The binder covers a mostly helical face of an HPt domain-containing protein from unclassified Bacteroidota, where a hydrophobic patch lies among charged side chains. It is a 123-residue nanobody, numbered sequentially along its chain. All structures and binding effects described here are computed, and none has been measured.

Target sequence: MPNQASNQYHLTKLYSFIGEEPGPVKEMVVIFLQSSTELLQDISTGITLQDFEKISKAAHKLKPSLDIFGIDDMYDTIREIELNARNKTNPDLIKQRIDQLENRLKPAILQMREDYSL

Starting binder: QVQLVESGGGLVQAGGSLRLSCAASESTFSDLLLGWFRQAPGPEREFVATITAGDDRTYYRNSVKGRFTISRDNAKNTVYLQMNNMKPEDTAVYYCAASYGYLGLVEEEYDYWGQGTQVTVSS

Structure prediction before any mutation:
């Protein structure tokens, strides 16, 4: 039932690590959906509170997940968020990149939930 | 800081078994996602197995499923890799790794690494 032709995400890299058995794959999707939702909230809270450490830590944790789930078009975006937050520089740019990230991830998360009946 | 020390490597004949241990120096060990990676001659460490924090879910590289088992003992701050029915292609330096992350499949997710232990499988 997973949509391998989806432009929102792909599982090619995940499959290369754990194979294509539906059970383990779905469990990893669940982990990604839970963690990405929490990490996006942490980033949003961080920008509101001007808590750059929270932003950088959350971006750091989210970054490898985007690659594994085929959302690698956001790699430079998430890296810019992490680096500028770590350096406490360019808060307007950080906010712009966070908006870009959220706009890209929300449809991907929604598609994954639909694809896996979650 | 988490310090990780592997032990239990060595020489084993094909079809044999070996158990690796990795002791950690961290009081919040139960919060750590733990993994084993290996590096044969070549440029990259490859994922072998991971065990999640909290619920102890396990995930394995496809080529070791059914042969290798990762487990953890939080009371001893130790993670194990039981390797059964070993093959010459399992020959590698095995590394223990730890993270406060979520997935555990790629090197970049792991912040703490052991020094490695050599495992050699003779035919």
């Amino acid at each position: 039932m997973p949509n391998q032709a989806s432009n929102q995400y792909h599982l090619t890299k995940l499959y290369s690590f754990i194979g294509e058995e539906p059970g383990p794959v779905k469990e990893m999707v669940v982990i990604f959906l839970q963690s990405s939702t929490e990490l996006l909230q942490d980033i949003s809270t961080g920008i509101t509170l001007q808590d750059f450490e929270k932003i950088s830590k959350a971006a750091h944790k989210l970054k490898p997940s985007l690659d594994i789930f085929g959302i690698d078009d956001m790699y430079d975006t998430i890296r810019e968020i992490e680096l500028n937050a770590r350096n406490k520089t360019n808060p307007d740019l950080i906010k712009q990149r966070i908006d870009q990230l959220e706009n890209r991830l929300k449809p991907a998360i929604l598609q994954m939930r639909e694809d896996y009946s979650l | 800081q988490v310090q990780l020390v592997e032990s239990g490597g060595g020489l084993v004949q094909a079809g044999g078994s070996l158990r690796l241990s990795c002791a950690a120096s961290e009081s919040t060990f139960s919060d750590l996602l733990l993994g084993w990676f290996r590096q044969a001659p070549g440029p990259e460490r490859e994922f072998v197995a991971t065990i999640t924090a909290g619920d102890d879910r396990t995930y394995y590289r496809n080529s070791v499923k059914g042969r290798f088992t990762i487990s953890r003992d939080n009371a001893k701050n130790t993670v194990y890799l039981q390797m059964n029915n070993m093959k010459p292609e399992d020959t590698a330096v095995y590394y223990c790794a730890a993270s406060y992350g979520y997935l555990g499949l790629v090197e970049e997710e792991y912040d703490y690494w052991g020094q490695g232990t050599q495992v050699t499988v003779s035919s």

The target's patch includes F17, I18, M28, I31, P64 and I68, with E21, E27, E38 and K61 nearby. Each candidate makes one or more swaps in the best binder so far, called the incumbent.

## Candidate 1: A53->S/L103->V

The binder's A53, in CDR2, has no steady target contact, while L103, in CDR3, rests against target I31, S65 and F69. This candidate's affinity probably sinks far below the incumbent's. It has no reliable pose. Valine may be too short here, but either swap could be responsible.

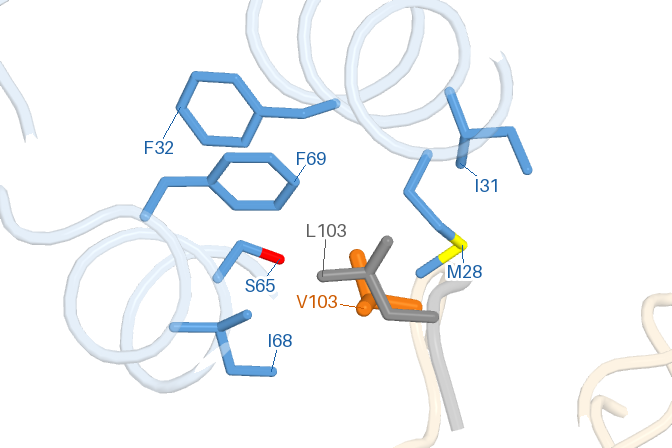
L103->V near target I31, S65 and F69, with the old side chain gray, the new one orange and target residues blue. Here and below, any dashes link polar atoms that lie close in one sampled model; the text counts only contacts that most of the models share.

## Candidate 2: G101->R

G101, in CDR3, makes no lasting contact with the target. With arginine there, binding is expected to decrease sharply. The complex cannot be modelled with confidence, so contacts offer no explanation.

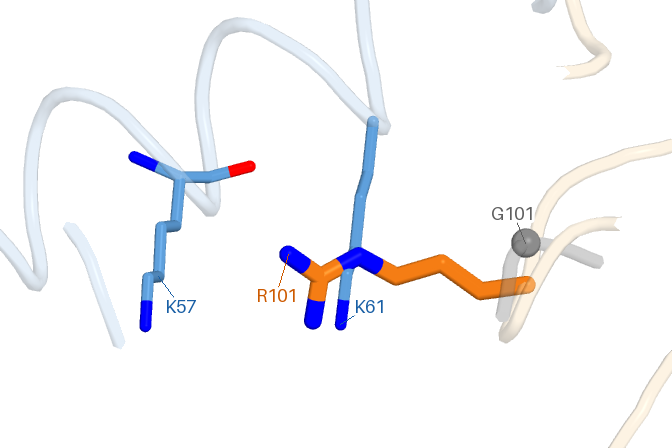
G101->R laid onto the incumbent's pose, near target K57 and K61.

## Candidate 3: Y102->W

Y102, in CDR3, lies against target S35 and L39. When tryptophan is introduced, predicted binding is weakened. W102 keeps S35 but loses L39, suggesting that the larger ring fits this spot less well.

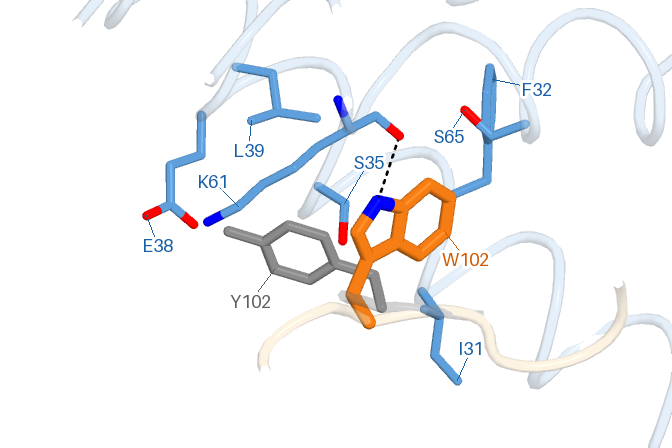
Y102->W beside target S35, E38 and L39.

## Candidate 4: Y100->L/L103->I

In CDR3, Y100 only grazes target K61, and L103 meets I31, S65 and F69. With both swaps, the modelled complex is weaker. L100 still grazes K61, while I103 keeps S65 but trades I31 and F69 for M28 and F32. Branching nearer the backbone may seat it less well, though the swaps are not separated.

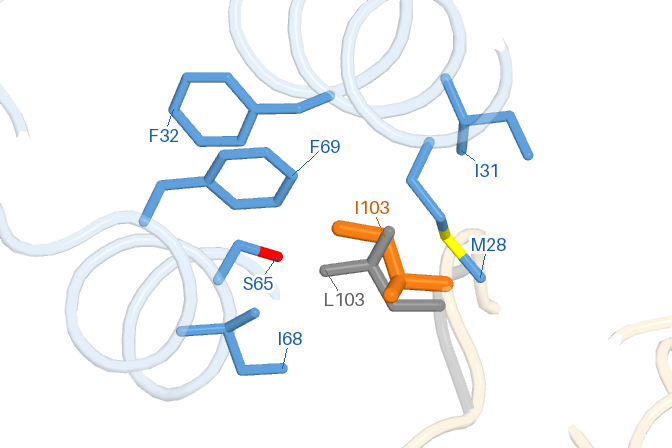
L103->I among target M28, I31, F32, S65 and F69.

## Candidate 5: Y102->I

Isoleucine replaces the tyrosine that touches target S35 and L39. Predicted binding stays about where it was. I102 keeps both partners, while binder L103 picks up target I68 and binder E108 picks up P64. An aromatic ring seems dispensable here.

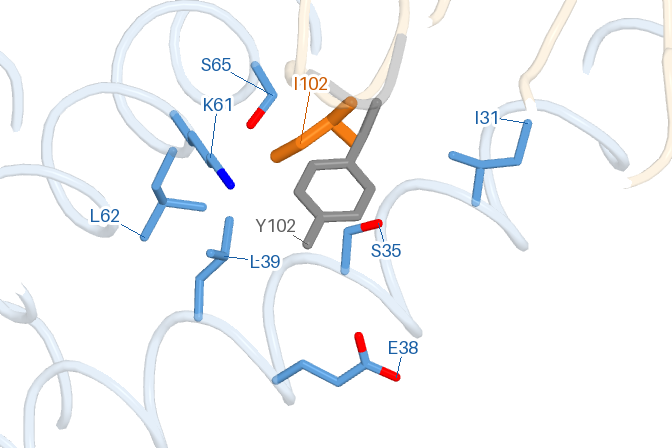
Y102->I beside target S35 and L39.

## Candidate 6: L103->P

Proline replaces the leucine that reaches target I31, S65 and F69. Affinity probably falls below the incumbent's. No dependable pose emerges. Proline has less reach and constrains the backbone, either of which could be costly in this version of the loop.

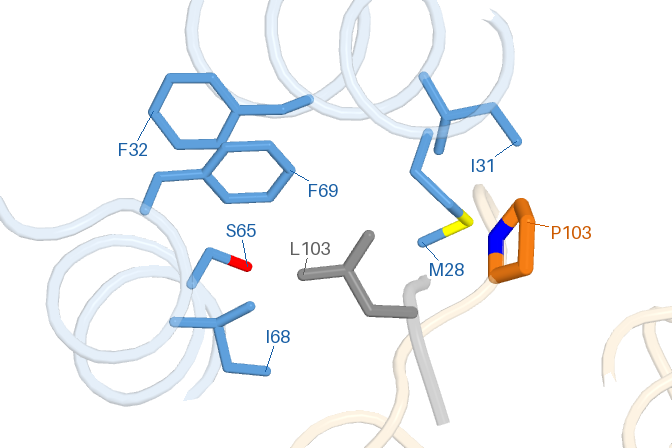
L103->P near target I31, S65 and F69.

## Candidate 7: Y59->K

Y59, in CDR2, hydrogen-bonds to target E27 and lies across E27, M28 and I31. With lysine, binding is expected to stay level. K59 forms a salt bridge with E27 and keeps M28, and binder Y102 gains I31 and a hydrogen bond to S65. These gains may offset the losses: binder residues 59 and 103 leave I31, and binder K65 loses its hydrogen bond to the target's I18 backbone.

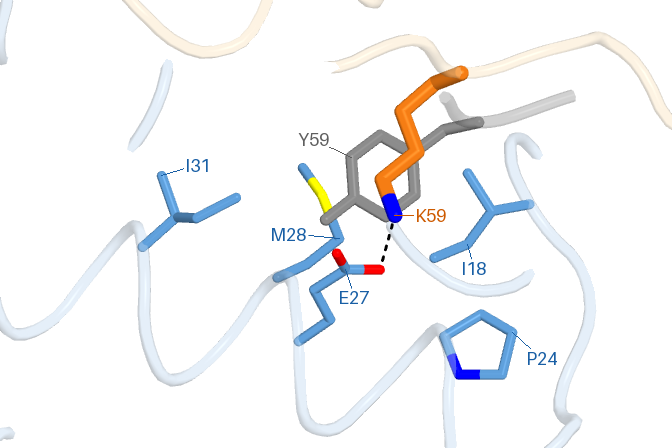
Y59->K near target E27, M28 and I31.

## Candidate 8: Y100->K/Y102->R

Y100 brushes target K61, and Y102 touches S35 and L39. When both swaps are introduced, predicted binding is essentially unchanged. K100 remains peripheral, while R102 runs along Q34 and S35 and forms a salt bridge with E38. Among other shifts, binder L103 loses target F69 and binder L105 loses I18, which may cancel any benefit.

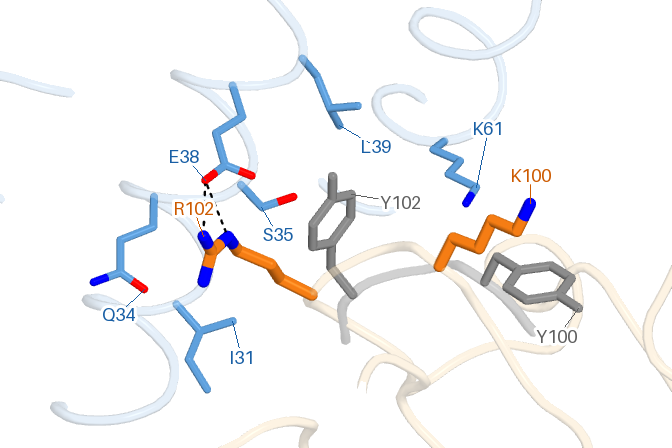
Y102->R and Y100->K near target Q34, S35, E38 and K61.

## Candidate 9: Y59->G/E109->P

Y59 engages target E27, M28 and I31, and E109, in CDR3, touches P64. The modelled complex is much weaker, and its pose is uncertain. Glycine removes a well-connected side chain and proline may distort CDR3, but their effects cannot be told apart.

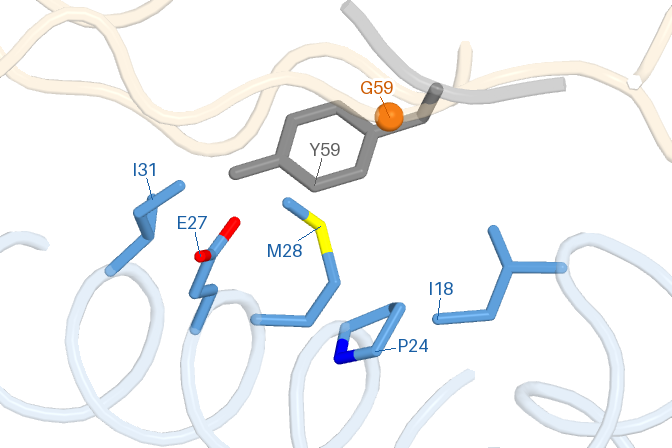
Y59->G near target E27, M28 and I31.

## Candidate 10: L103->P/E109->Q

L103 contacts target I31, S65 and F69, while E109 sits against P64. Predicted binding gets better, and this candidate becomes the incumbent. P103 retains only I31. Q109 keeps P64 and hydrogen-bonds to S65 and the K61 backbone, and the binder's framework N62 gains contact with I18 and a backbone hydrogen bond with F17.

Since proline alone fared worse, glutamine likely drives the gain, by itself or together with proline. Its amide can donate a hydrogen bond to a backbone carbonyl, which charged glutamate cannot.

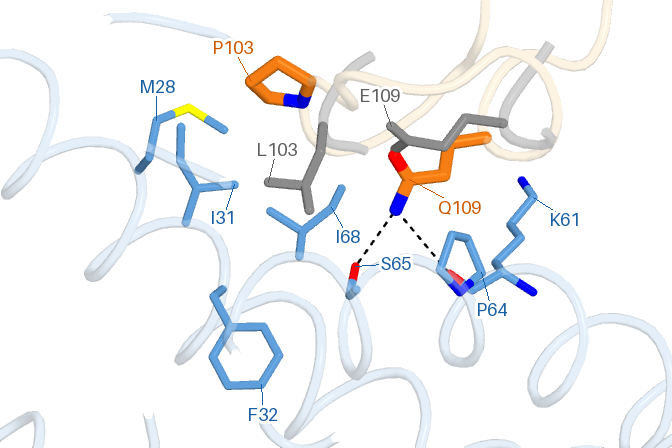
L103->P and E109->Q near target I31, K61, P64 and S65.

## Candidate 11: Y102->V/L105->V

Y102 now lies along target Q34, S35 and E38, hydrogen-bonding to E38. L105, in CDR3, nestles among F17, I18, M28 and I68. Affinity probably drops far below the incumbent's, and no trustworthy pose is found. Position 102 tolerated isoleucine earlier, so shortening L105 is the likelier cause, though it is not tested alone.

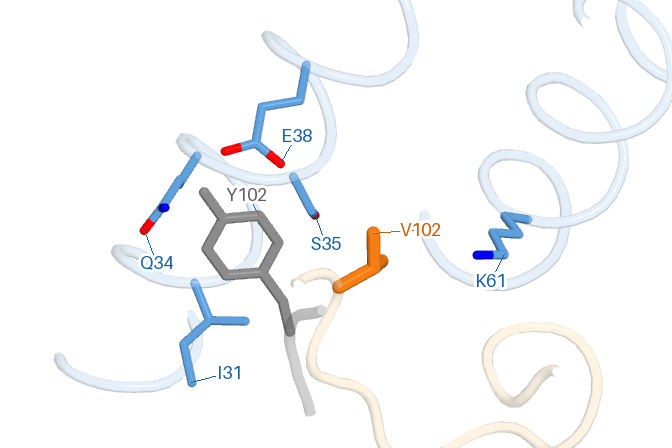
Y102->V near target Q34, S35 and E38.

## Candidate 12: Y59->R

Arginine replaces the tyrosine that spans target E27, M28 and I31. Binding is expected to decrease greatly. R59 forms a salt bridge with E27 and keeps M28 but loses I31. Binder N62, Y102 and L105 also lose contacts with target G19, E38 and I18, respectively. Lysine was tolerated in an earlier incumbent, so the trouble may be arginine's shape more than its charge.

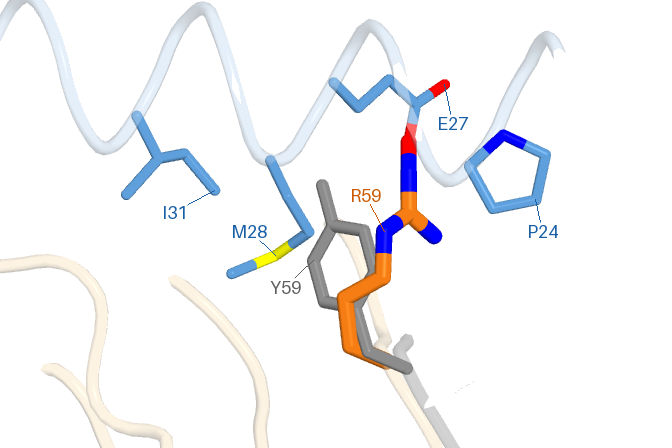
Y59->R near target E27, M28 and I31.

## Candidate 13: V106->S

V106, in CDR3, touches target F17 and P64. When serine is introduced, predicted binding is improved, and the swap is kept. S106 retains only P64, while binder Q109 now also lies against K61. A smaller residue may let the loop settle closer, but the contacts explain the gain only partly.

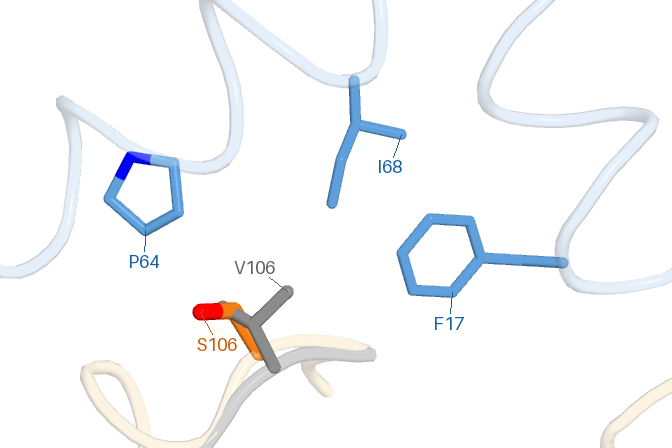
V106->S near target F17, P64 and I68.

## Candidate 14: L33->A/E108->D

L33, in CDR1, has no steady target contact, and E108, in CDR3, touches H60. The modelled complex is tighter, so both swaps carry forward. A33 remains out of contact and D108 still touches H60. The contacts do not reveal which swap helps or why.

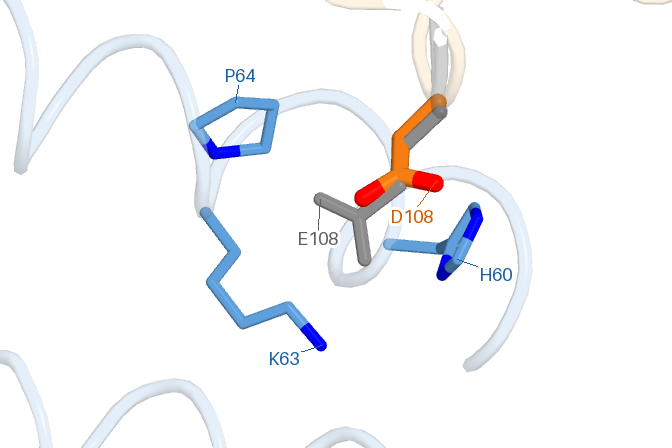
E108->D near target H60, K63 and P64.

## Candidate 15: Y59->R

In this incumbent, Y59 covers target P24, E27, M28 and I31 and hydrogen-bonds to E27. With arginine, predicted binding gets worse. R59 again pairs with E27 and keeps M28, but gives up P24 and I31. Target I18 loses binder L105 and gains framework F47. The salt bridge apparently does not repay the lost packing.

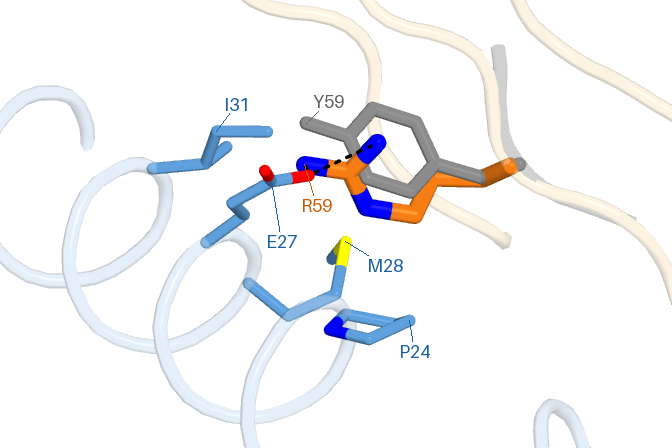
Y59->R near target P24, E27, M28 and I31.

## Candidate 16: A53->S/S99->G

A53 has no steady target contact, while S99, in CDR3, hydrogen-bonds to target K61. Affinity probably sinks far below the incumbent's. Neither new residue engages the target. The lost bond and a looser loop could explain this, but A53->S also appeared in candidate 1 and may share the blame.

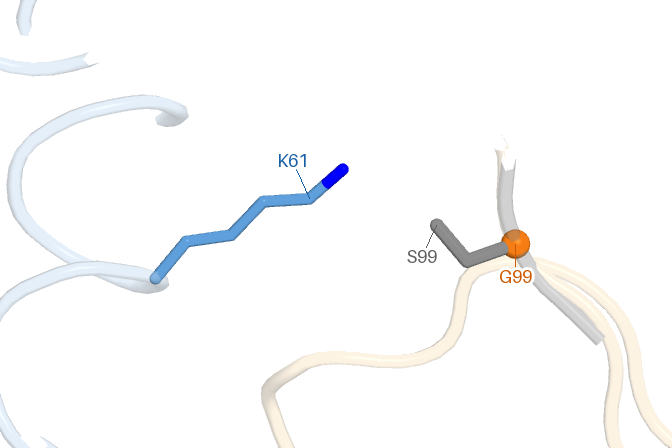
S99->G near target K61.

## Candidate 17: G101->R/D108->E

G101 makes no steady contact, and D108 touches target H60. Binding is expected to stay level, so the incumbent stands. R101 forms a salt bridge with E38, and E108 keeps H60 and forms another with K63, while binder N62 loses I18. Arginine's contrast with candidate 2 suggests that its effect depends on the surrounding residues.

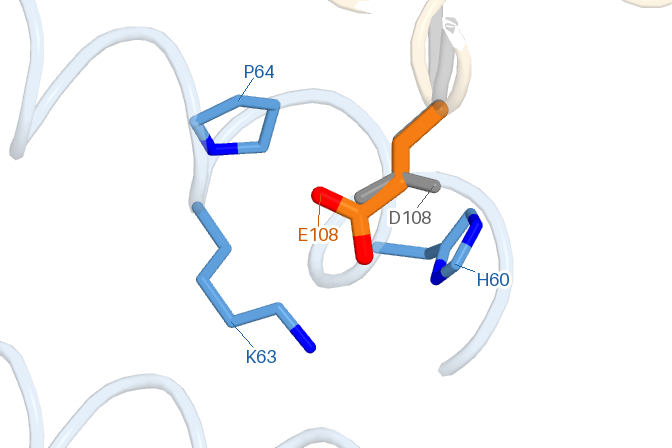
D108->E near target H60, K63 and P64.

## What this target wants

The best design is candidate 14, carrying L33->A/L103->P/V106->S/E108->D/E109->Q. It has a confidently modelled interface and is predicted to bind far better than the starting binder.

Final binder: QVQLVESGGGLVQAGGSLRLSCAASESTFSDLALGWFRQAPGPEREFVATITAGDDRTYYRNSVKGRFTISRDNAKNTVYLQMNNMKPEDTAVYYCAASYGYPGLSEDQYDYWGQGTQVTVSS

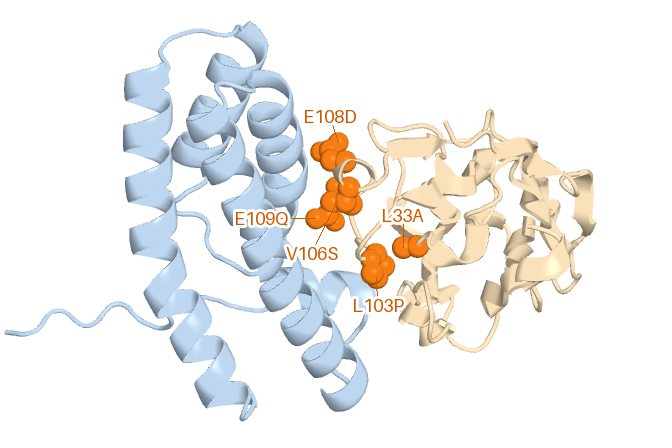
The final complex, with the target pale blue, the binder pale orange and changed side chains as orange spheres.

The predictions favor hydrophobic cover for the central patch, with binder L105 on target F17, I18 and M28, and F47 on F17. Tyrosine suits binder position 59 because it both covers nonpolar surface and hydrogen-bonds to E27. Position 102 is more permissive, with tyrosine reaching I31, Q34, S35 and E38.

Around the patch, they favor polar partners. Binder Q109, paired with P103, hydrogen-bonds to target S65 and the K61 backbone, and a small serine at 106 sits by P64. Binder S99 and D111 engage target K61, R57 pairs with E27, and N62 and K65 hold the backbone at F17 and I18. A33 and D108 are supported only as a pair.

The predictions argue against arginine at 59, tryptophan at 102, and proline at 103 without Q109. Combinations that shorten L105, put glycine at 59 or 99, or put serine at 53 also fare badly. Extra salt bridges deserve caution, since no candidate whose swaps add one is predicted to beat its incumbent.